Researcher: The target is the restriction-modification system control element Bcll from Bacillota, or possibly one domain of it.

Target sequence: MDIIEVFAKNVKKYRNKMGLSQEAFVEKSGLHRTYISALECKKRSIDLDNLQKIADALEIGPYLLFKE

Starting minibinder: SEKELKKEANNFFDKLEKVGKEIAQNDDEVSPEQMERLKNLAKEAENISKRLEKYSKKKAKIMKEIAEVIKDYIEEAKKASQ

Predicted complex (target, then binder):
């Protein structure tokens, strides 16, 4: 159960399902480009504020972001 | 305060990340000690969720759903040990 890996894979999966480029996701989420890049490379820890922004931008609940 | 609760949530995520990596390094075999840590984390997430409700329903929902993910993982781990 590597939750960073699960989270990173799901963020990329659901971003792609929405047809969003990484740049469009940065704009939609309001997160910094370097954070999104590091997140998808499994190099950033999770925090509550950023998790909320990601879930809002992807229009899904956090359960799906952490479900294998 | 909401600021203190966000700090508690971020500490919670650090602990969840640590135990999750330890389990993954052991081929997803969950020890009794790790099972107890997961159970305590699920309770912690629920407690943080309840206290967040008066500040942010969205953040409260996030923590509650994370508690449910942990509980589901615990049940899956129990079945694998049978």
């Amino acid at each position: 159960m590597d939750i960073i890996e699960v989270f990173a894979k799901n963020v990329k999966k659901y971003r792609n399902k929405m047809g969003l480029s990484q740049e469009a996701f940065v704009e939609k989420s309001g997160l910094h480009r370097t954070y999104i890049s590091a997140l998808e490379c499994k190099k950033r820890s999770i925090d509550l504020d950023n998790l909320q922004k990601i879930a809002d931008a992807l229009e899904i609940g956090p359960y799906l972001l952490f479900k294998e | 305060s909401e600021k203190e609760l966000k700090k508690e949530a971020n500490n919670f995520f650090d602990k969840l990340e640590k135990v999750g990596k330890e389990i993954a390094q052991n081929d997803d075999e969950v020890s009794p000690e790790q099972m107890e840590r997961l159970k305590n984390l699920a309770k912690e997430a629920e407690n943080i969720s309840k206290r967040l409700e008066k500040y942010s329903k969205k953040k409260a929902k996030i923590m509650k759903e994370i508690a449910e993910v942990i509980k589901d993982y615990i049940e899956e781990a129990k079945k694998a040990s049978q």

How does the binder sit?

Modeller: Mainly on helices 1 and 3. Its Ala9, Phe13, Ile62 and Met63 surround target Leu48, while Ile66 and Val69 meet target Phe66. Its Lys6 and Lys59 form salt bridges with target Asp49, and Asn10, Glu17, Asp28 and Glu65 hydrogen-bond to the target's backbone. All structures and outcomes here come from computation, not from measurement.

Researcher: What about K7R, in helix 1? Lys7 has no lasting contact with the target.

Modeller: It is predicted to be neutral. Arg7 keeps the charge and also stays clear of the target. The starting design remains the parent, the design that each new variant is made from and compared with.

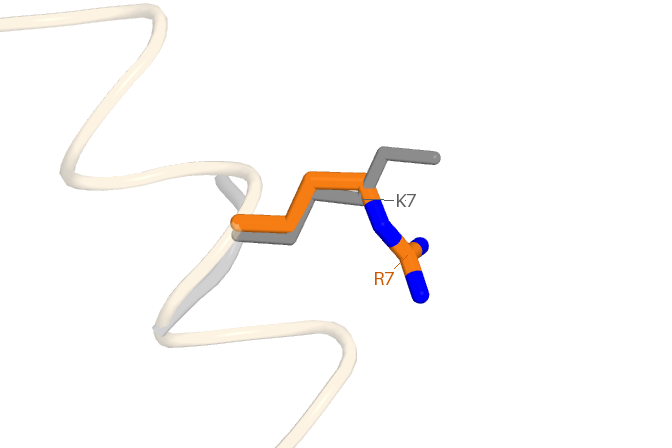
K7R, with no target residue near enough to draw; close-ups show old side chains in gray, new ones in orange and target residues in blue. Each close-up shows one of several predicted models, with close polar atoms joined by dashes; the text follows the consensus of the predictions, so the two can differ.

Researcher: And E65K, in helix 3? Glu65 rests against target Pro62 and Tyr63 and hydrogen-bonds to the Tyr63 backbone.

Modeller: Computed binding goes down sharply, so it is dropped. The binder can no longer be placed reliably. Target Tyr63 lies near the start of a helix, where exposed backbone NH groups favor a carboxylate. Lysine cannot accept such a bond, which probably explains the loss.

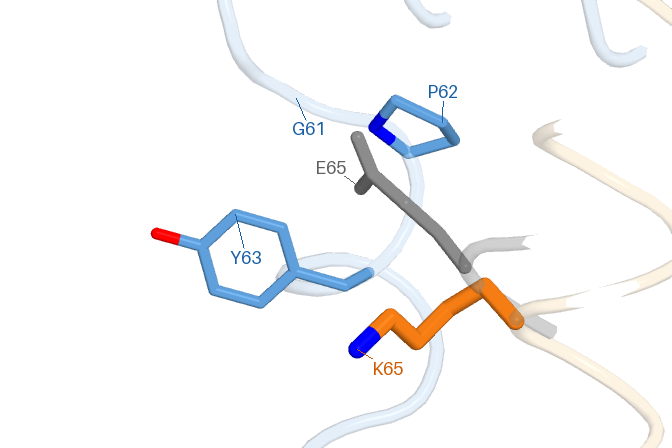
E65K beside target Gly61, Pro62 and Tyr63.

Researcher: K58R? In helix 3, Lys58 touches target Gln52 and forms a salt bridge with Asp56.

Modeller: This is predicted to be harmless, and the parent stays. Arg58 keeps both interactions, so either positive side chain seems to serve, although binder Glu17 loses some contact with target Ser45 and Ile46.

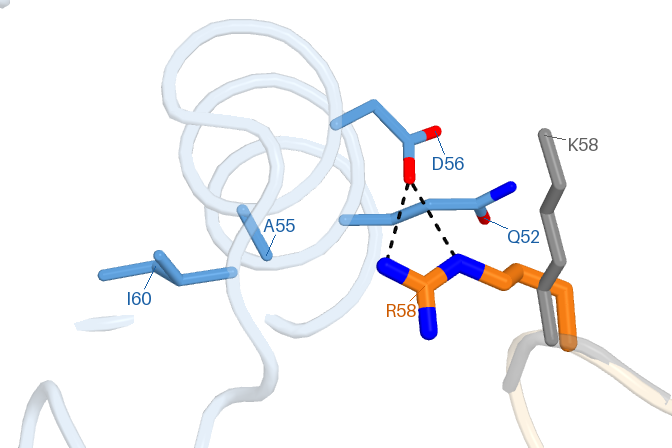
K58R with target Gln52, Ala55, Asp56 and Ile60.

Researcher: Take N11H+I66M. Asn11 in helix 1 is off the interface, and Ile66 in helix 3 leans on target Phe66.

Modeller: The variant is predicted to bind more tightly and becomes the parent. His11 stays off the target, and Met66 still meets its Phe66. Flexible methionine may fit the ring better, but the contacts don't explain the gain, and neither mutation is tested alone.

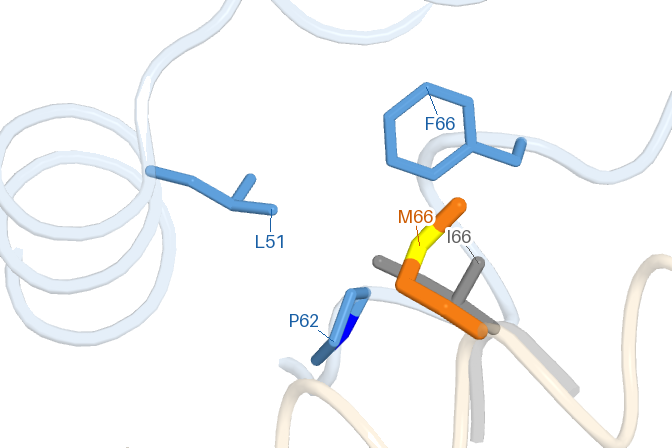
I66M with target Leu51, Pro62 and Phe66.

Researcher: A9V+N10H+E17A, all in helix 1? Ala9 touches target Leu48, and Asn10 touches Asp47 and bonds to the Leu48 backbone. Glu17 meets target Ile4 and hydrogen-bonds to Ser45.

Modeller: That is expected to be a much weaker binder and is discarded. Val9 still reaches target Leu48, but His10 only grazes Asp47, and Ala17 only grazes Ile3. Binder Phe13 also loses target Leu48. The missing hydrogen bonds are a plausible cause, though the mutations can't be separated.

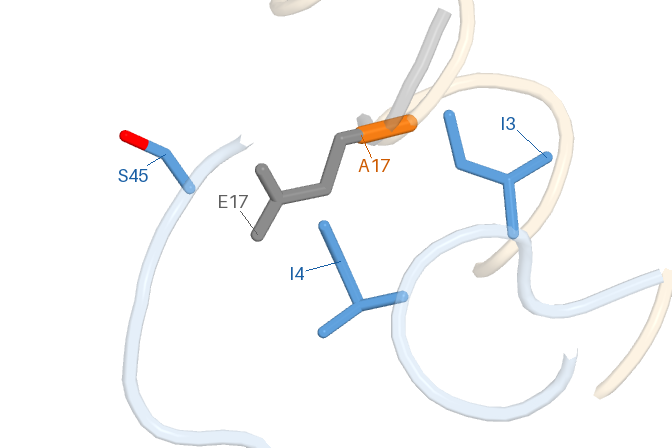
E17A with target Ile3, Ile4 and Ser45.

Researcher: What does D14R do? Asp14, in helix 1, just brushes target Ser45.

Modeller: Computed binding goes up, and this is the new parent. Arg14 lies against target Ser45 and hydrogen-bonds to the Ile46 backbone. Its length probably lets it reach a carbonyl in that loop, and positive charge may suit the nearby target Asp47.

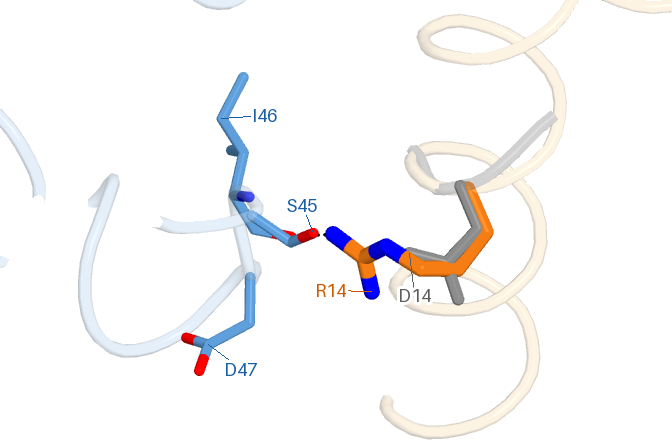
D14R with target Ser45, Ile46 and Asp47.

Researcher: D27G+E36Q+E65D? Asp27 in a loop and Glu36 in helix 2 make no stable target contact. Glu65 touches target Gly61, Pro62 and Tyr63, bonding to the Tyr63 backbone.

Modeller: The set is predicted to be neutral and isn't kept. Gly27 and Gln36 remain off the interface. Asp65 loses target Gly61 but keeps the rest, so a shorter acid appears sufficient.

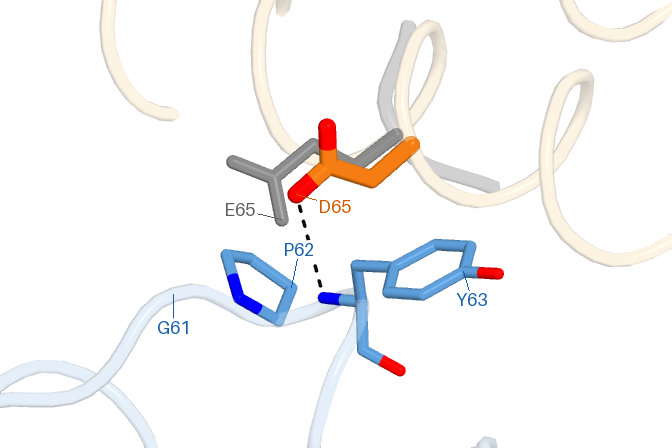
E65D near target Gly61, Pro62 and Tyr63.

Researcher: Consider R14E+A24P+L52Y. Arg14 meets target Ser45 and bonds to the Ile46 backbone. Ala24 in helix 1 grazes target Met1 and Asp2, and Leu52 in helix 2 grazes Leu48.

Modeller: This is predicted to be harmful, so the parent stands. Glu14 loses the target, consistent with that site preferring a hydrogen-bond donor. Tyr52 gains contact with target Leu48, while Pro24 hardly meets Met1 and may distort helix 1. The bond to the target Met1 backbone shifts from binder Asp28 to the Ile23 backbone. Any of these changes could contribute.

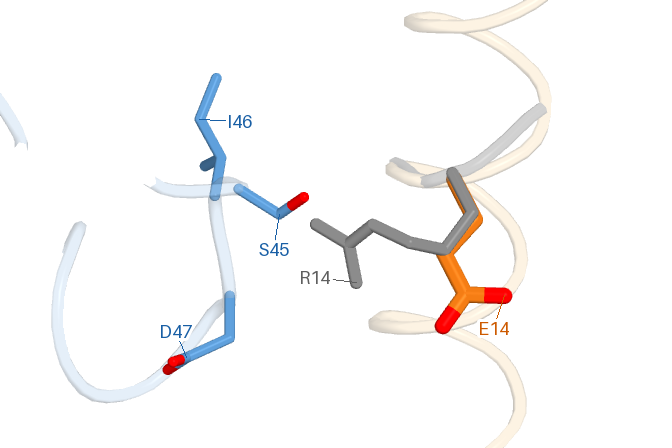
R14E with target Ser45, Ile46 and Asp47.

Researcher: F13Y+E65H? Phe13, in helix 1, nestles among target Ile46, Asp47, Leu48 and Leu51, and Glu65 bonds to the target Tyr63 backbone.

Modeller: The pair is predicted to be strongly deleterious and is rejected. Tyr13 keeps only target Ile46 and Leu51, perhaps because its hydroxyl suits this greasy spot poorly. His65 touches target Pro62 and Tyr63 without the hydrogen bond, which could by itself account for the drop.

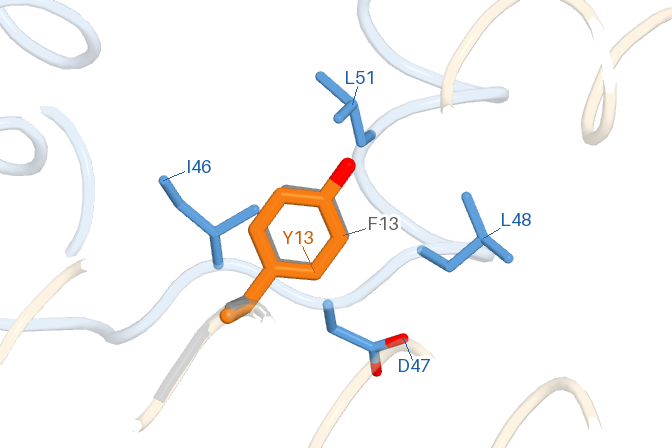
F13Y with target Ile46, Asp47, Leu48 and Leu51.

Researcher: How about I62V? Ile62, in helix 3, contacts target Leu48, Leu51, Gln52 and Pro62.

Modeller: Computed binding holds about level, and the parent is unchanged. Val62 reaches the same residues, so the extra carbon seems dispensable.

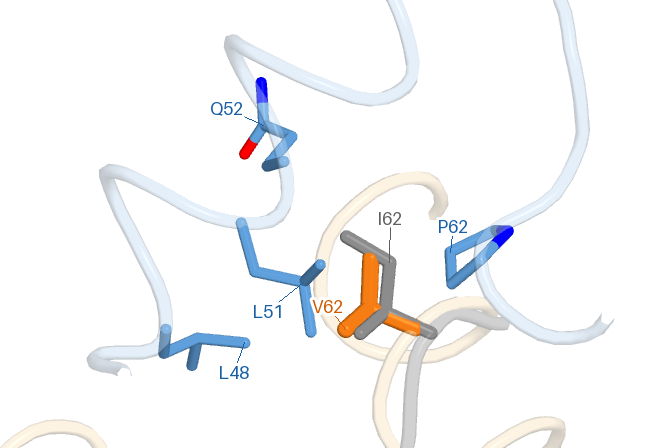
I62V among target Leu48, Leu51, Gln52 and Pro62.

Researcher: And S81A? Ser81 sits at the end of helix 3, clear of the target.

Modeller: It is predicted to be harmless but isn't adopted. Ala81 doesn't engage the target either.

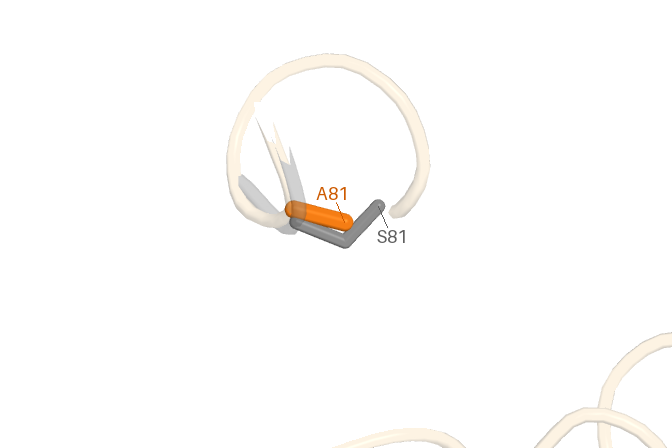
S81A, with no target residue close enough to draw.

Researcher: F13W+E65M? Again, Phe13 sits against target Ile46, Asp47, Leu48 and Leu51, and Glu65 bonds to the target Tyr63 backbone.

Modeller: The variant is predicted to bind far more weakly and is set aside. Trp13 trades target Leu48 for Phe66, and binder Asn10 loses its hold on target Asp47 and Leu48, suggesting that the larger ring shifts helix 1. Met65 also reaches target Phe66 but lacks the backbone bond. Either mutation could be responsible.

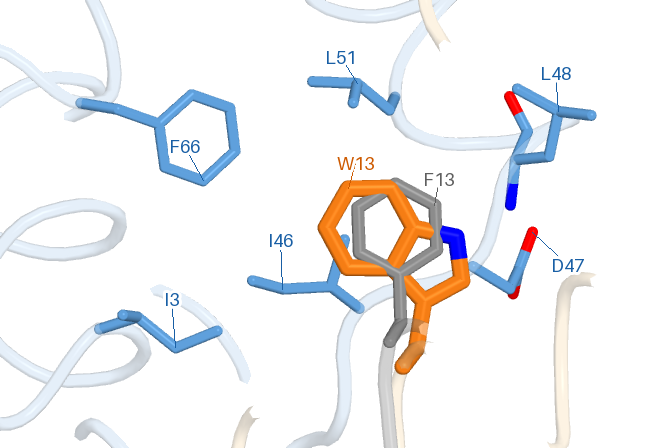
F13W with target Ile3, Ile46, Asp47, Leu48, Leu51 and Phe66.

Researcher: A24R+E65W? Ala24 lightly touches target Met1 and Asp2, while Glu65 covers Gly61, Pro62 and Tyr63 and makes its backbone bond.

Modeller: Computed binding falls steeply, so the parent stays. Arg24 now meets target Asp2. Trp65 covers the same residues as the glutamate without the hydrogen bond, and binder Glu68 loses target Tyr63. Bulk seems a poor substitute for the acid, though Arg24 may share the blame.

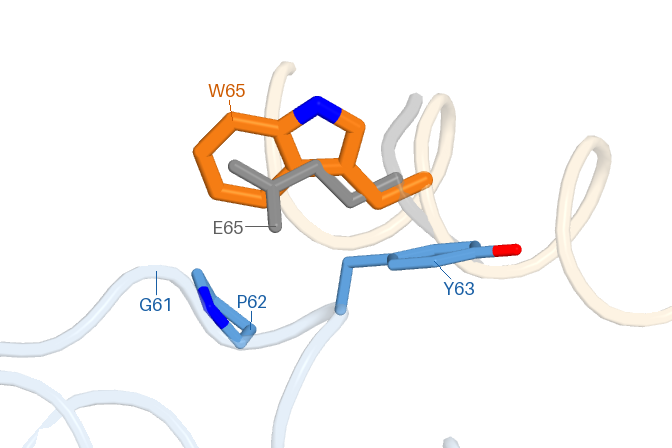
E65W against target Gly61, Pro62 and Tyr63.

Researcher: What about R14S+E17L+G20M, in helix 1? Arg14 and Glu17 both touch target Ser45 and bond to the Ile46 backbone. Glu17 also bonds to Ser45 and touches Ile3 and Ile4. Gly20 skims target Met1 and Asp2.

Modeller: Together they are predicted to be very harmful and are dropped. Ser14 loses contact, Leu17 touches target Ile4 and Ser45 without hydrogen bonds, and Met20 meets Ile3. The added hydrophobic contact apparently cannot replace the polar grip on the target's loop.

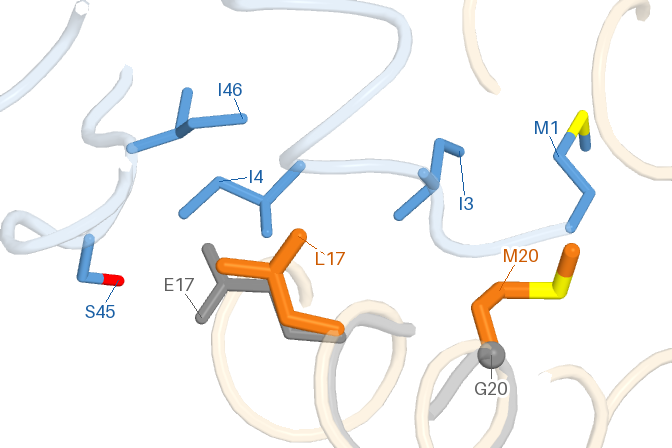
E17L and G20M with target Met1, Ile3, Ile4, Ser45 and Ile46.

Researcher: And E65D alone, replacing the glutamate that meets target Gly61, Pro62 and Tyr63?

Modeller: It is predicted to be neutral, leaving the parent in place. Asp65 gives up target Gly61 but retains Pro62, Tyr63 and the backbone bond. The carboxylate seems to matter more than its reach.

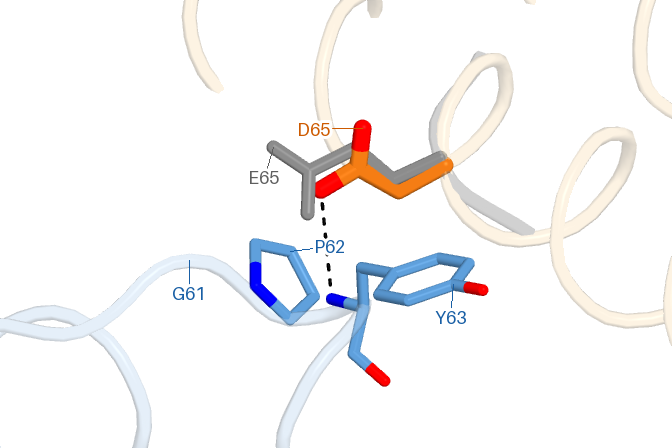
E65D alone, with target Gly61, Pro62 and Tyr63.

Researcher: D28E+I62V+E65D? Asp28, in a loop, bonds to the target Met1 backbone. Ile62 contacts target Leu48, Leu51, Gln52 and Pro62, and Glu65 bonds to the Tyr63 backbone.

Modeller: This is expected to be a stronger binder and becomes the parent. Glu28 and Asp65 preserve those backbone bonds, and Val62 keeps the same neighbors, so the contacts offer no explanation. I62V and E65D are each predicted to be neutral alone, but D28E is never isolated, and the gain may need the combination.

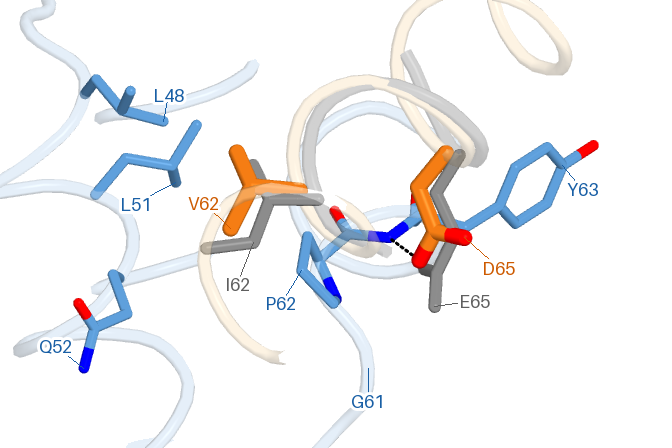
I62V and E65D with target Leu48, Leu51, Gln52, Gly61, Pro62 and Tyr63.

Researcher: A9L+N10D? Ala9 touches target Leu48, and Asn10 touches Asp47 while bonding to the Leu48 backbone.

Modeller: Computed binding goes down a long way, and the variant is discarded. Leu9 still meets target Leu48, but Asp10 loses contact, perhaps repelled by target Asp47 and Asp49. Binder Lys6 loses its salt bridge to target Asp49, and Lys59 its bond to Gln52. Crowding by the leucine could also contribute.

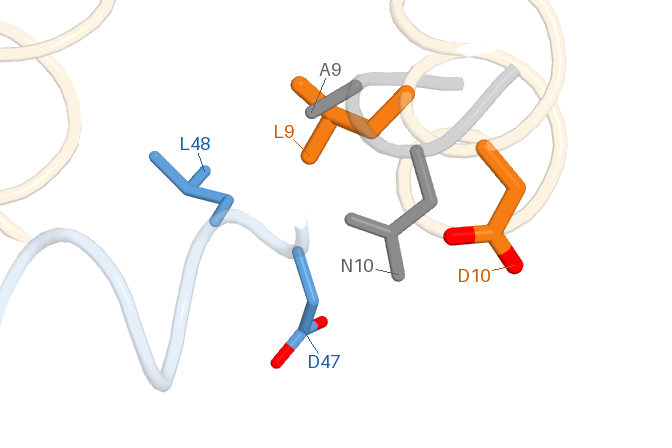
N10D and A9L with target Asp47 and Leu48.

Researcher: E17D+K21R? Glu17 touches target Ile3 and Ile4 and bonds to Ser45 and the Ile46 backbone. Lys21, also in helix 1, grazes target Met1.

Modeller: The pair is predicted to be deleterious and isn't kept. Arg21 likewise only grazes target Met1. Asp17 retains target Ile3 and Ile4 but loses the hydrogen bonds and sits near the like charge of Asp2. Binder Arg14 also loses its bond to target Ile46. Glutamate's length is probably needed here.

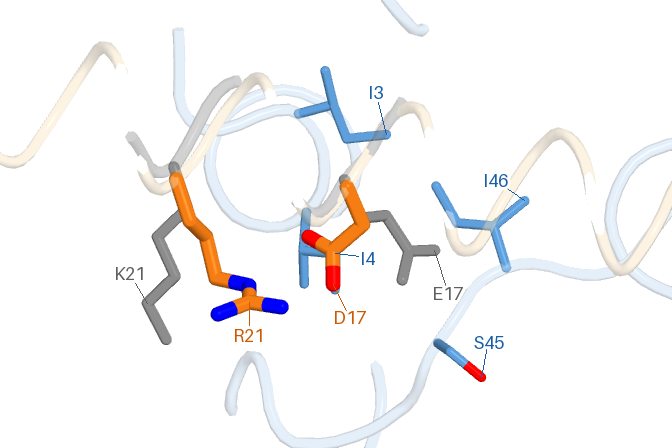
E17D and K21R with target Ile3, Ile4, Ser45 and Ile46.

Researcher: Which design comes out best overall?

Modeller: The one carrying N11H+D14R+D28E+I62V+E65D+I66M. It is predicted to bind far more tightly than the starting design, with a confidently modelled interface.

Final sequence: SEKELKKEANHFFRKLEKVGKEIAQNDEEVSPEQMERLKNLAKEAENISKRLEKYSKKKAKVMKDMAEVIKDYIEEAKKASQ

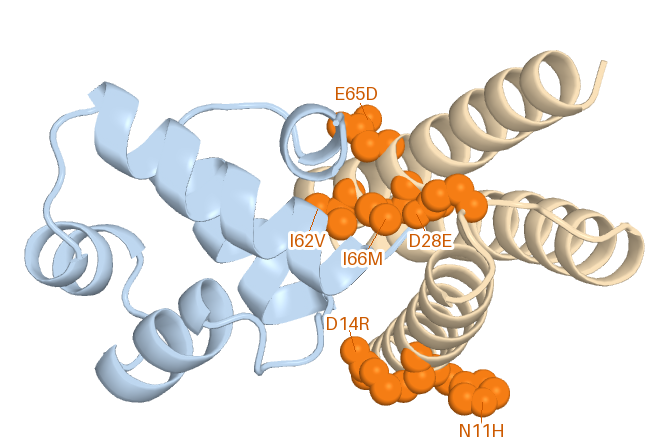
The final complex, with the target in pale blue, the binder in pale orange and side chains that differ from the start as orange spheres.

Researcher: So what does this target want from a binder?

Modeller: The predictions favor a hydrophobic center ringed by hydrogen bonds to the target's backbone. In the center, binder Phe13 and either valine or isoleucine at 62 cover target Leu48 and Leu51, while Met66 and Val69 meet target Phe66.

Around it, they favor an acid of either length at binder position 65 for the target Tyr63 backbone, Arg14 and Glu17 for the target's Ser45 and Ile46 loop, and Asn10 for its Leu48 backbone. Binder Glu28 holds target Met1, and positive side chains at 6, 58 and 59 complement target Asp49 and Asp56.

The clearest thing to avoid is losing the acid at binder position 65, especially to lysine. On evidence from combined mutations, the predictions also disfavor larger rings at 13, an acid at 10 or 14, a shorter or nonpolar residue at 17, and possibly extra bulk at 9. Mild substitutions away from the interface, as at 7 and 81, make little predicted difference.